# Shaping a minibinder against a DUF1540 protein

The starting design is a 91-residue minibinder that lays its first helix across a DUF1540 domain-containing protein from Bacillota. Every structure and binding outcome here comes from prediction, with nothing measured.

Target sequence: MSIKCGAHNCVHNDNNGNCYAGVVNVRGTHALTTDETLCKSFADQDLKADAEFATEFNAAPKKAGVNNIKCSACHCKHNDHQKCYAEDVQINHVTASCETFEQH

Starting binder: LIELLEQALANQKPAIEAVAREHGHYGLKQLRIFQMIAERMQRRLRREAATGRFAPGNSPASVPDQLRRADVFLVEVERLMRHVERELAAQ

Predicted complex (target, then binder):
């Protein structure tokens, strides 16, 4: 069960689509479509302040899998008690939305 | 900032040096971000020294030390980048 993230500008992306955020937070409590979901763990390397980056790198990064997703998109068929049970998850490269979202 | 960078690099260095296929690419990205941050910090510090307008916590006394430490930090980052690149190329 793997995450593939297209957002290569995220500091947690290894530029091959793997995420090293440890825990991936996906927002979407009211989402009925993919576009209404958002990865809240996204950290744009061009916008974040330098001290925030340095602080983030003091934590031990961990490769995240689907089992490390906390997701509030309660209308997604893969969601159960804020956990994702999809086989694989794809994060959009432009919007950082969950492309794997499927409404019940 | 320089203290945070020094600590962060020290914390990540064992994982970066022990390059694995999956971790090596992320290690290289982290090193590039460290490099970017240190170079931006140096540009900012040099501007402060040139103008005499210092950010809170900086002074004519502290800025040269911070610049020297950033130089040392960047040498280590570049060494680690070369190491990781060699390890990835050998895979």
């Amino acid at each position: 069960m793997s995450i593939k993230c297209g957002a290569h500008n995220c500091v947690h992306n290894d530029n091959n689509g793997n995420c090293y955020a440890g825990v991936v937070n996906v927002r979407g409590t009211h989402a009925l479509t993919t576009d209404e979901t958002l990865c809240k763990s996204f950290a744009d390397q061009d916008l974040k302040a330098d001290a925030e980056f340095a602080t983030e790198f003091n934590a031990a990064p961990k490769k995240a899998g689907v089992n490390n997703i906390k997701c509030s998109a309660c209308h997604c068929k893969h969601n159960d008690h804020q956990k994702c049970y999809a086989e694989d998850v794809q994060i959009n490269h432009v919007t950082a939305s969950c492309e794997t979202f499927e409404q019940h | 900032l320089i203290e945070l960078l020094e600590q962060a690099l020290a914390n990540q260095k064992p994982a970066i040096e022990a390059v694995a296929r999956e971790h090596g690419h992320y290690g290289l990205k982290q090193l590039r971000i460290f490099q970017m941050i240190a170079e931006r910090m140096q540009r900012r510090l040099r501007r402060e020294a040139a103008t005499g307008r210092f950010a809170p916590g900086n002074s004519p006394a502290s800025v040269p030390d911070q610049l020297r430490r950033a130089d040392v930090f960047l040498v280590e980052v570049e060494r680690l980048m070369r190491h990781v690149e060699r390890e990835l190329a050998a895979q």

The helix meets three parts of the target. Binder Tyr26 and Lys29 engage the loop from His8 to Asn15, hydrogen bonding to its backbone. Binder Gln30, Ile33, Phe34 and Ile37 cover a hydrophobic patch around target Phe53 and Phe57, while binder Gln12 reaches the adjoining loop. Binder Arg40 and Arg44 form salt bridges with target Asp50.

## 1. Lysine 29 to tryptophan, glutamine 30 to glutamate

Binder Lys29 hydrogen bonds to target Asn15 and the backbone of His8, Cys10 and Asn13, while Gln30 rests against target Phe57. The mutant comes out behind in the prediction, and the starting design stays.

It cannot be placed reliably on the target. A bulky ring probably cannot replace lysine's ammonium group in the loop, and glutamate brings charge near a hydrophobic surface, but either change could be responsible.

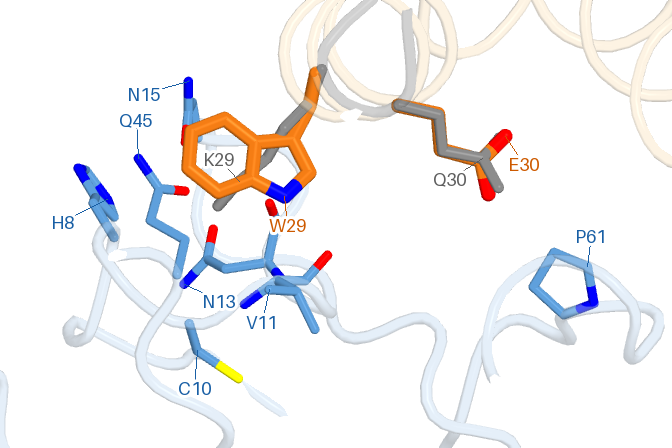
Lysine 29 to tryptophan and glutamine 30 to glutamate, overlaid on the earlier pose near target His8, Cys10 and Asn13, with old side chains gray, new ones orange and target residues blue. Only one of the repeated predictions is pictured each time, with dashes for its possible hydrogen bonds; the text follows the consensus of the predictions, so the two can differ.

## 2. Alanine 8 to isoleucine

Binder Ala8 touches target Phe57, and its backbone hydrogen bonds to Asn58. Predicted affinity is essentially unchanged, so alanine stays.

Isoleucine leans on target Ala54 instead, and binder His23 and Ile33 pick up target Tyr20 and Phe53, respectively. The gains and losses may simply cancel.

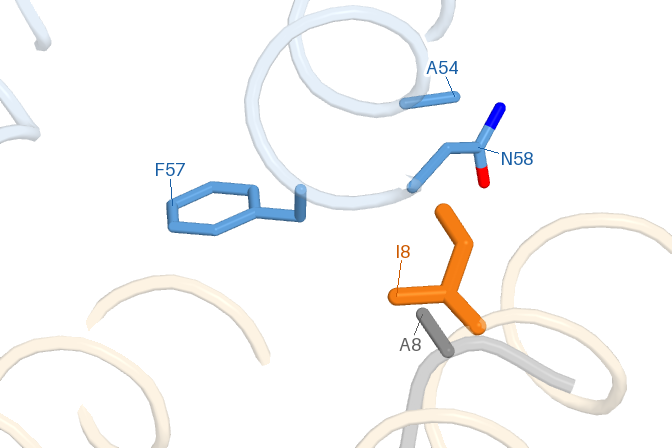
Alanine 8 to isoleucine, beside target Ala54, Phe57 and Asn58.

## 3. Glutamine 12 to asparagine

Binder Gln12 hydrogen bonds to the backbone of target Phe57 and Ala59. Shortening it by one carbon is predicted to strengthen binding greatly, making this the best design so far.

Asn12 only grazes those residues, so its own contacts do not explain the gain. The shorter amide may let the helix settle differently: binder Leu4 now meets target Thr55, His23 bonds to target Tyr20, and Met36 reaches target Gln45, although binder Ala8 loses its contacts.

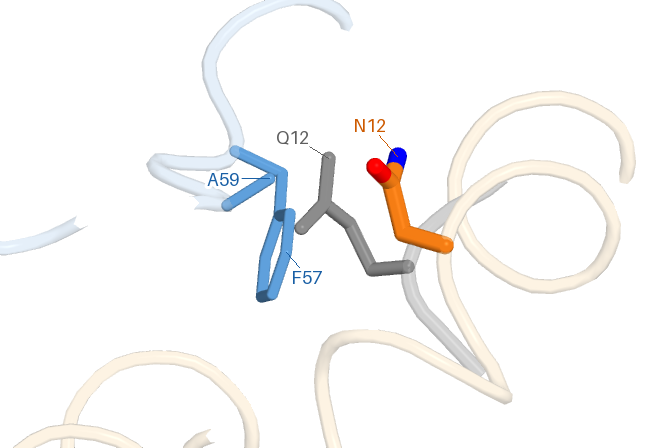
Glutamine 12 to asparagine near target Phe57 and Ala59, with the old binder overlaid on the new pose.

## 4. Alanine 18 to glutamate, phenylalanine 34 to leucine

Binder Ala18 has no consistent contact with the target, while Phe34 lies against target Ala54 and Phe57. The mutant comes out ahead in the prediction, and both changes carry forward.

Glu18 also finds no lasting partner. Leu34 touches target Phe53 and Phe57, and binder Asn12 now hydrogen bonds to the backbone of target Phe57 and Ala59. Leucine may fit the aromatic patch more comfortably, though this pair alone cannot assign credit.

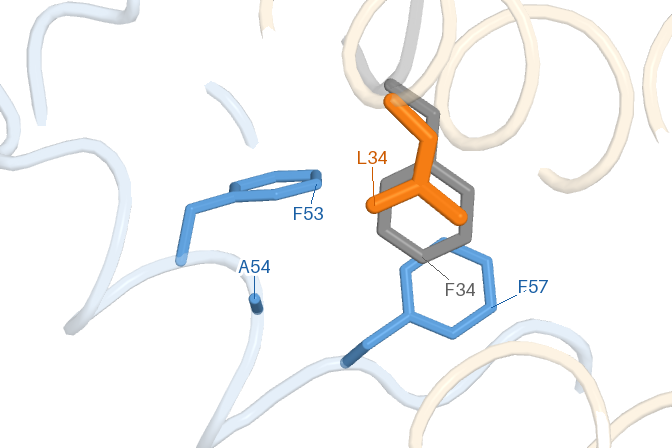
Phenylalanine 34 to leucine, with target Phe53, Ala54 and Phe57.

## 5. Asparagine 12 to threonine, glutamine 30 to isoleucine

Binder Asn12 holds the target backbone at Phe57 and Ala59. Gln30 bonds to the backbone of target Val11 and touches Phe53 and Phe57. With both replaced, predicted affinity is much lower, and neither change is kept.

Both new side chains contact target Phe57 and Pro61, but neither makes the old hydrogen bonds. Nonpolar contact seems a poor trade for pairing with the target's backbone.

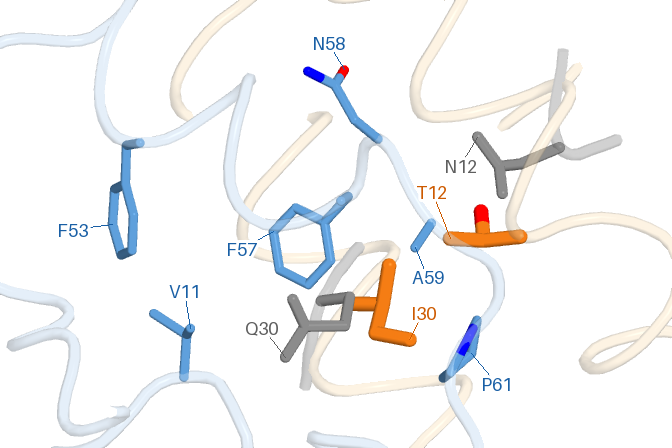
Asparagine 12 to threonine and glutamine 30 to isoleucine, around target Val11, Phe57, Ala59 and Pro61.

## 6. Isoleucine 33 to arginine

Binder Ile33 sits against target Gln45 and Phe53. Arginine is predicted to weaken binding and is dropped.

It keeps both neighbors and adds hydrogen bonds to the backbone of target Gln45 and Lys48. However, binder Lys29 loses its bonds to target His8 and Asn15, and Gln30 its bond to target Val11. The new bonds may come at the expense of more useful ones nearby.

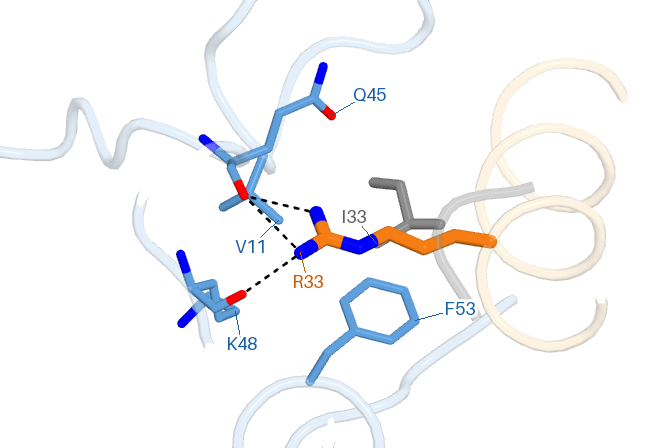
Isoleucine 33 to arginine, with target Val11, Gln45, Lys48 and Phe53.

## 7. Leucine 34 to phenylalanine

Binder Leu34 touches target Phe53 and Phe57, and this change restores the original ring while keeping Glu18. The mutant falls far behind in the prediction, so leucine stays.

No dependable pose emerges. The result points to leucine as the useful change in mutant 4, perhaps because a ring crowds the patch. Earlier designs did accommodate Phe34, so the size of the drop is unexplained.

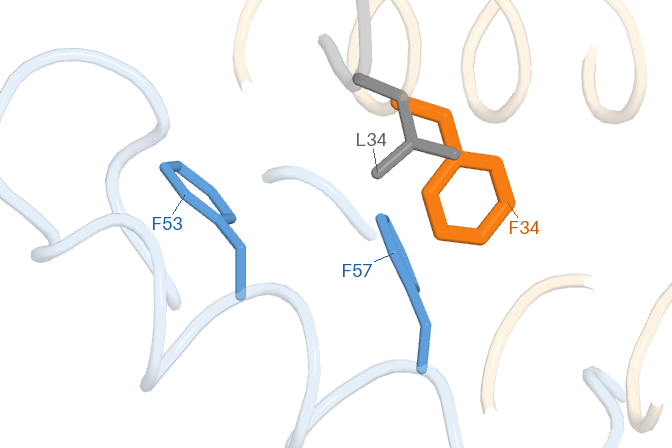
Leucine 34 to phenylalanine, beside target Phe53 and Phe57.

## 8. Arginine 40 to glutamine

Binder Arg40 forms a salt bridge with target Asp50. Predicted affinity is far lower with glutamine, and arginine is retained.

The shorter, neutral side chain hardly reaches the aspartate, and binder Gln30 loses its bond to target Val11. The charge pair probably anchors this end of the helix.

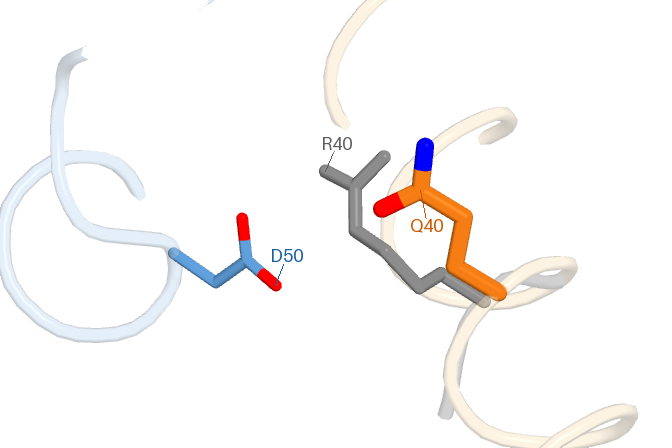
Arginine 40 to glutamine, with target Asp50.

## 9. Lysine 29 to histidine

Binder Lys29 bonds to target Asn15 and the backbone of His8, Cys10 and Asn13. Histidine comes out behind in the prediction and is set aside.

It preserves the bonds to Asn13 and Asn15 but misses His8 and Cys10. Lysine's length and positive tip likely suit a loop whose backbone carbonyls can gather around it.

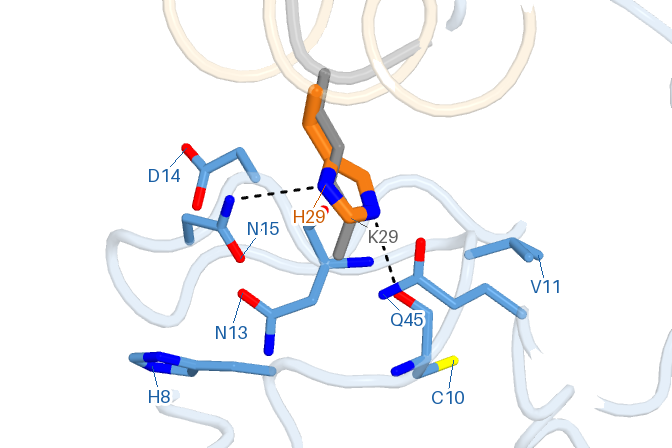
Lysine 29 to histidine, among target His8, Cys10, Asn13 and Asn15.

## 10. Lysine 29 to tyrosine, leucine 34 to isoleucine

Binder Lys29 reaches into that same loop, and Leu34 meets target Phe53 and Phe57. Together these changes are predicted to weaken binding sharply, and both are discarded.

The binder's placement is too uncertain to read contacts from. Losing lysine is a plausible cause, given mutant 9, but isoleucine's different branching could also contribute.

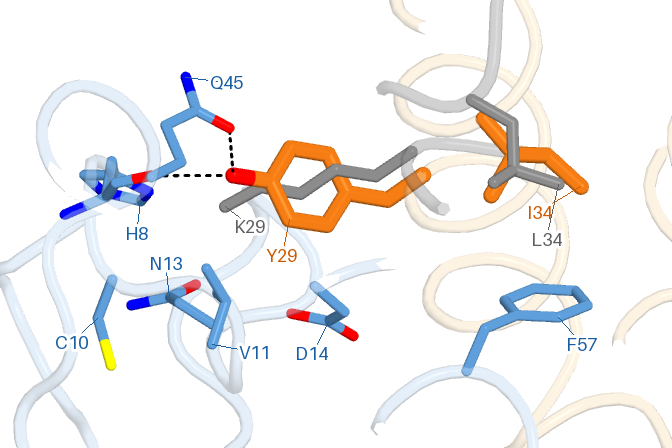
Lysine 29 to tyrosine and leucine 34 to isoleucine, with target His8, Cys10, Asn13 and Phe57.

## 11. Isoleucine 33 to phenylalanine

Binder Ile33 contacts target Gln45 and Phe53. With a ring here, predicted affinity is much lower, so isoleucine remains.

Phe33 touches the same residues, while the backbone of target Val11 bonds to binder Tyr26 in place of Gln30. Extra bulk may nudge the helix, though the contacts do not fully explain so large a loss.

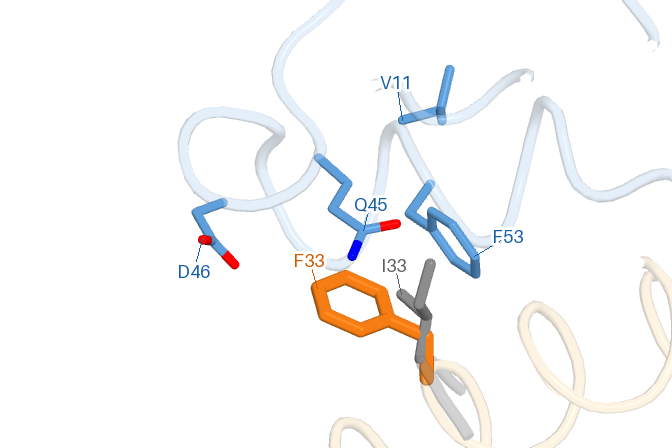
Isoleucine 33 to phenylalanine, near target Val11, Gln45, Asp46 and Phe53.

## 12. Asparagine 12 to threonine

Binder Asn12 lies along target Phe57, Asn58 and Ala59, bonding to that loop's backbone. Threonine on its own lands far behind in the prediction and is not kept.

Thr12 only brushes Phe57, and binder Ile16 and Gln30 lose contacts too. Its short, branched side chain probably cannot reach the backbone as the amide does. This change could by itself account for the drop in mutant 5.

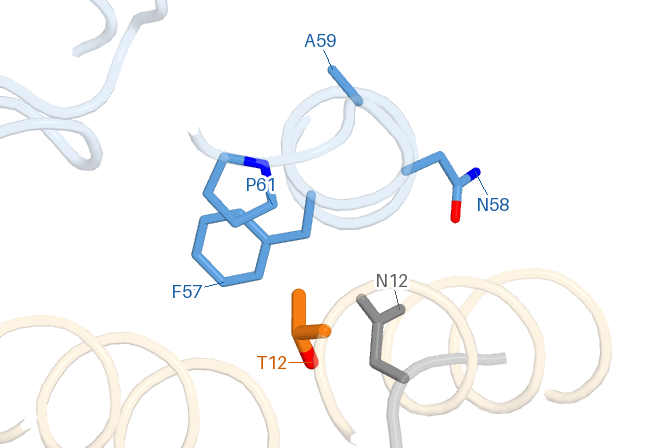
Asparagine 12 to threonine, beside target Phe57, Asn58, Ala59 and Pro61.

## 13. Glycine 27 to methionine

Binder Gly27, lacking a side chain, makes only faint contact with target Ala59. Predicted affinity is higher with methionine, and this becomes the best design so far.

Met27 rests on Ala59, while binder Ile16 gains contact with target Phe57 and His23 bonds to target Tyr20. Methionine likely fills an empty space, and replacing flexible glycine may also steady the helix.

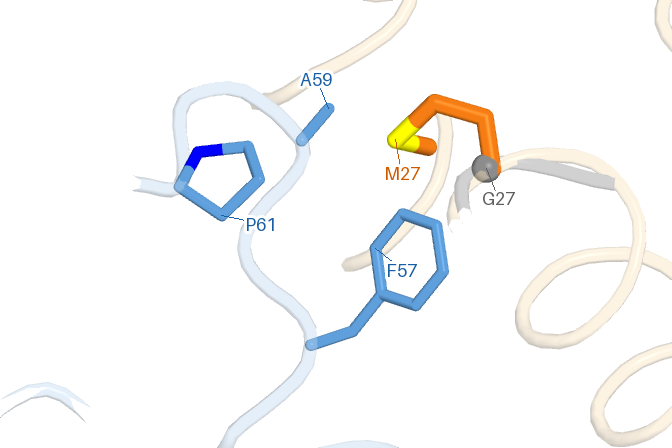
Glycine 27 to methionine, with target Phe57, Ala59 and Pro61.

## 14. Isoleucine 33 to arginine, with Met27 present

Binder Ile33 now touches target Val11 as well as Gln45 and Phe53. Arginine again comes out behind in the prediction and is left out.

It bonds to the backbone of target Gln45 and Lys48 but gives up Val11. Binder Lys29 again loses its bond to target Asn15, and the contacts just gained by binder Ile16 and His23 disappear. The long side chain appears to disturb the wider fit.

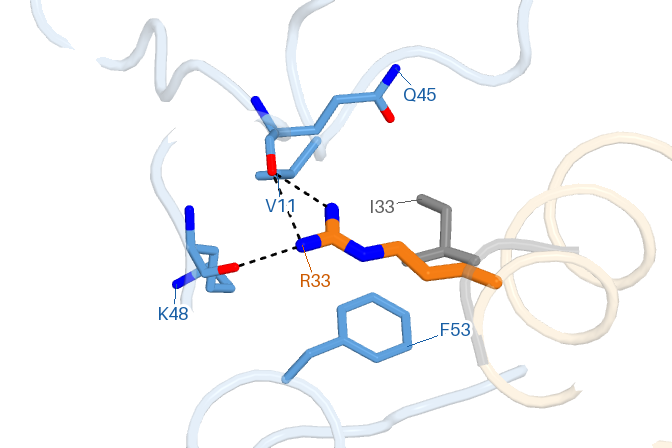
Isoleucine 33 to arginine, among target Val11, Gln45, Lys48 and Phe53.

## 15. Isoleucine 37 to tyrosine

Binder Ile37 lies against target Asp50 and Phe53. Tyrosine is predicted to weaken binding, so isoleucine stays.

Tyr37 keeps those contacts and adds hydrogen bonds to the backbone of target Gln45 and Lys48. The contacts offer no clear reason for the loss, but as with Arg33, reaching this stretch of backbone brings no net benefit.

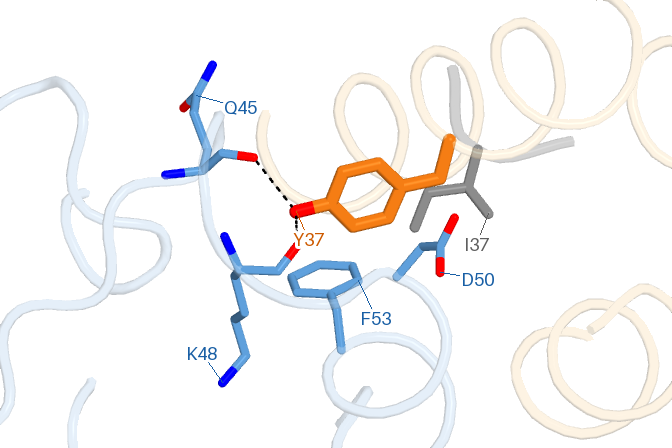
Isoleucine 37 to tyrosine, with target Gln45, Lys48, Asp50 and Phe53.

## 16. Glutamine 30 to alanine, isoleucine 33 to arginine

Binder Gln30 bonds to the backbone of target Val11 and touches Phe53 and Phe57, while Ile33 meets target Val11, Gln45 and Phe53. Predicted affinity is lower for the pair, and neither is adopted.

Ala30 retains only Phe57, and Arg33 again bonds to target Gln45 and Lys48. A smaller neighbor does not appear to rescue arginine. Since arginine also falls behind alone, alanine's own effect is unclear.

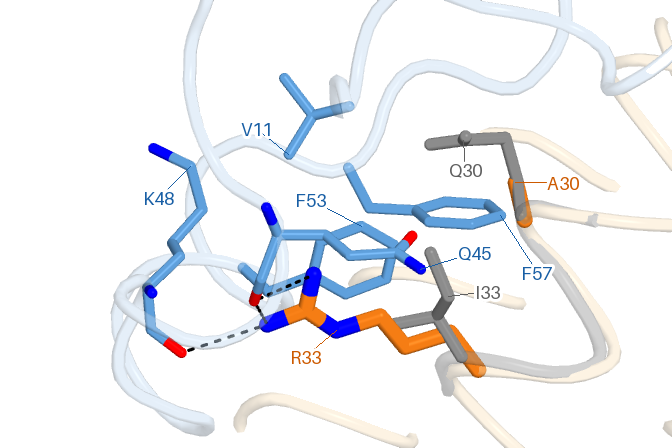
Glutamine 30 to alanine and isoleucine 33 to arginine, near target Val11, Gln45, Lys48, Phe53 and Phe57.

## 17. Methionine 27 to tyrosine

Binder Met27 rests on target Ala59. The tyrosine mutant trails in the prediction, and methionine is kept.

Tyr27 bonds to the backbone of Ala59 and touches target Pro61, but binder Ile16 loses target Ala59 and Tyr26 loses target His12. A rigid ring may displace neighbors that flexible methionine accommodates.

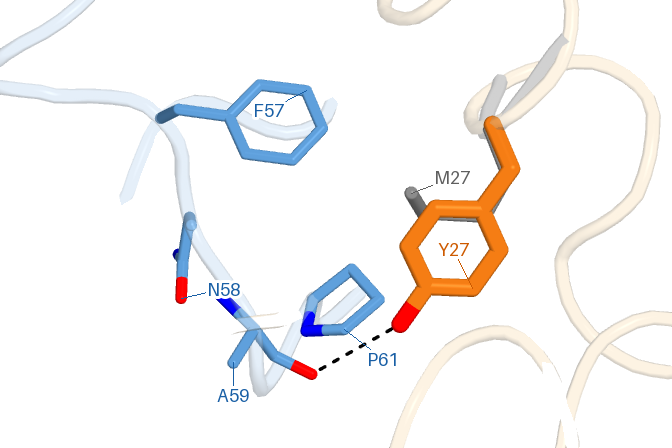
Methionine 27 to tyrosine, beside target Phe57, Asn58, Ala59 and Pro61.

## The final design

The best design overall is mutant 13, with predicted affinity far higher than the start and a confidently modelled interface. It carries glutamine 12 to asparagine, alanine 18 to glutamate, glycine 27 to methionine and phenylalanine 34 to leucine.

Final binder: LIELLEQALANNKPAIEEVAREHGHYMLKQLRILQMIAERMQRRLRREAATGRFAPGNSPASVPDQLRRADVFLVEVERLMRHVERELAAQ

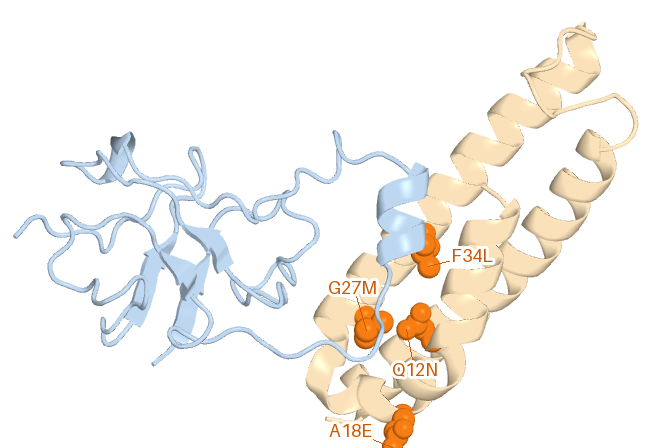
The final complex, with the target pale blue, the binder pale orange and side chains that differ from the start as orange spheres.

## What this target wants from a binder

The predictions favor polar side chains with just enough reach to meet the target's loop backbone. On the binder, that means lysine at 29 for target His8, Cys10 and Asn13, and asparagine at 12 for target Phe57 and Ala59. Glutamine at 30 bonds to target Val11, though it is never changed alone. Arginine at 40 supplies the positive partner for target Asp50.

Between these anchors, the predictions favor nonaromatic hydrophobic residues: isoleucine at 33 and 37 and leucine at 34 over the target's Phe53 and Phe57 patch, and methionine at 27 against target Ala59. Binder His23 and Tyr26 cover target Tyr20 and Pro61, with no alternatives tried.

They disfavor swapping the residues at binder positions 27, 29, 33, 34 and 37 for the aromatic rings tried there, as well as threonine at 12, arginine at 33 and glutamine at 40. Extra hydrogen bonds toward target Gln45 and Lys48 bring no predicted advantage, so judge any new contact by what happens to the rest of the interface.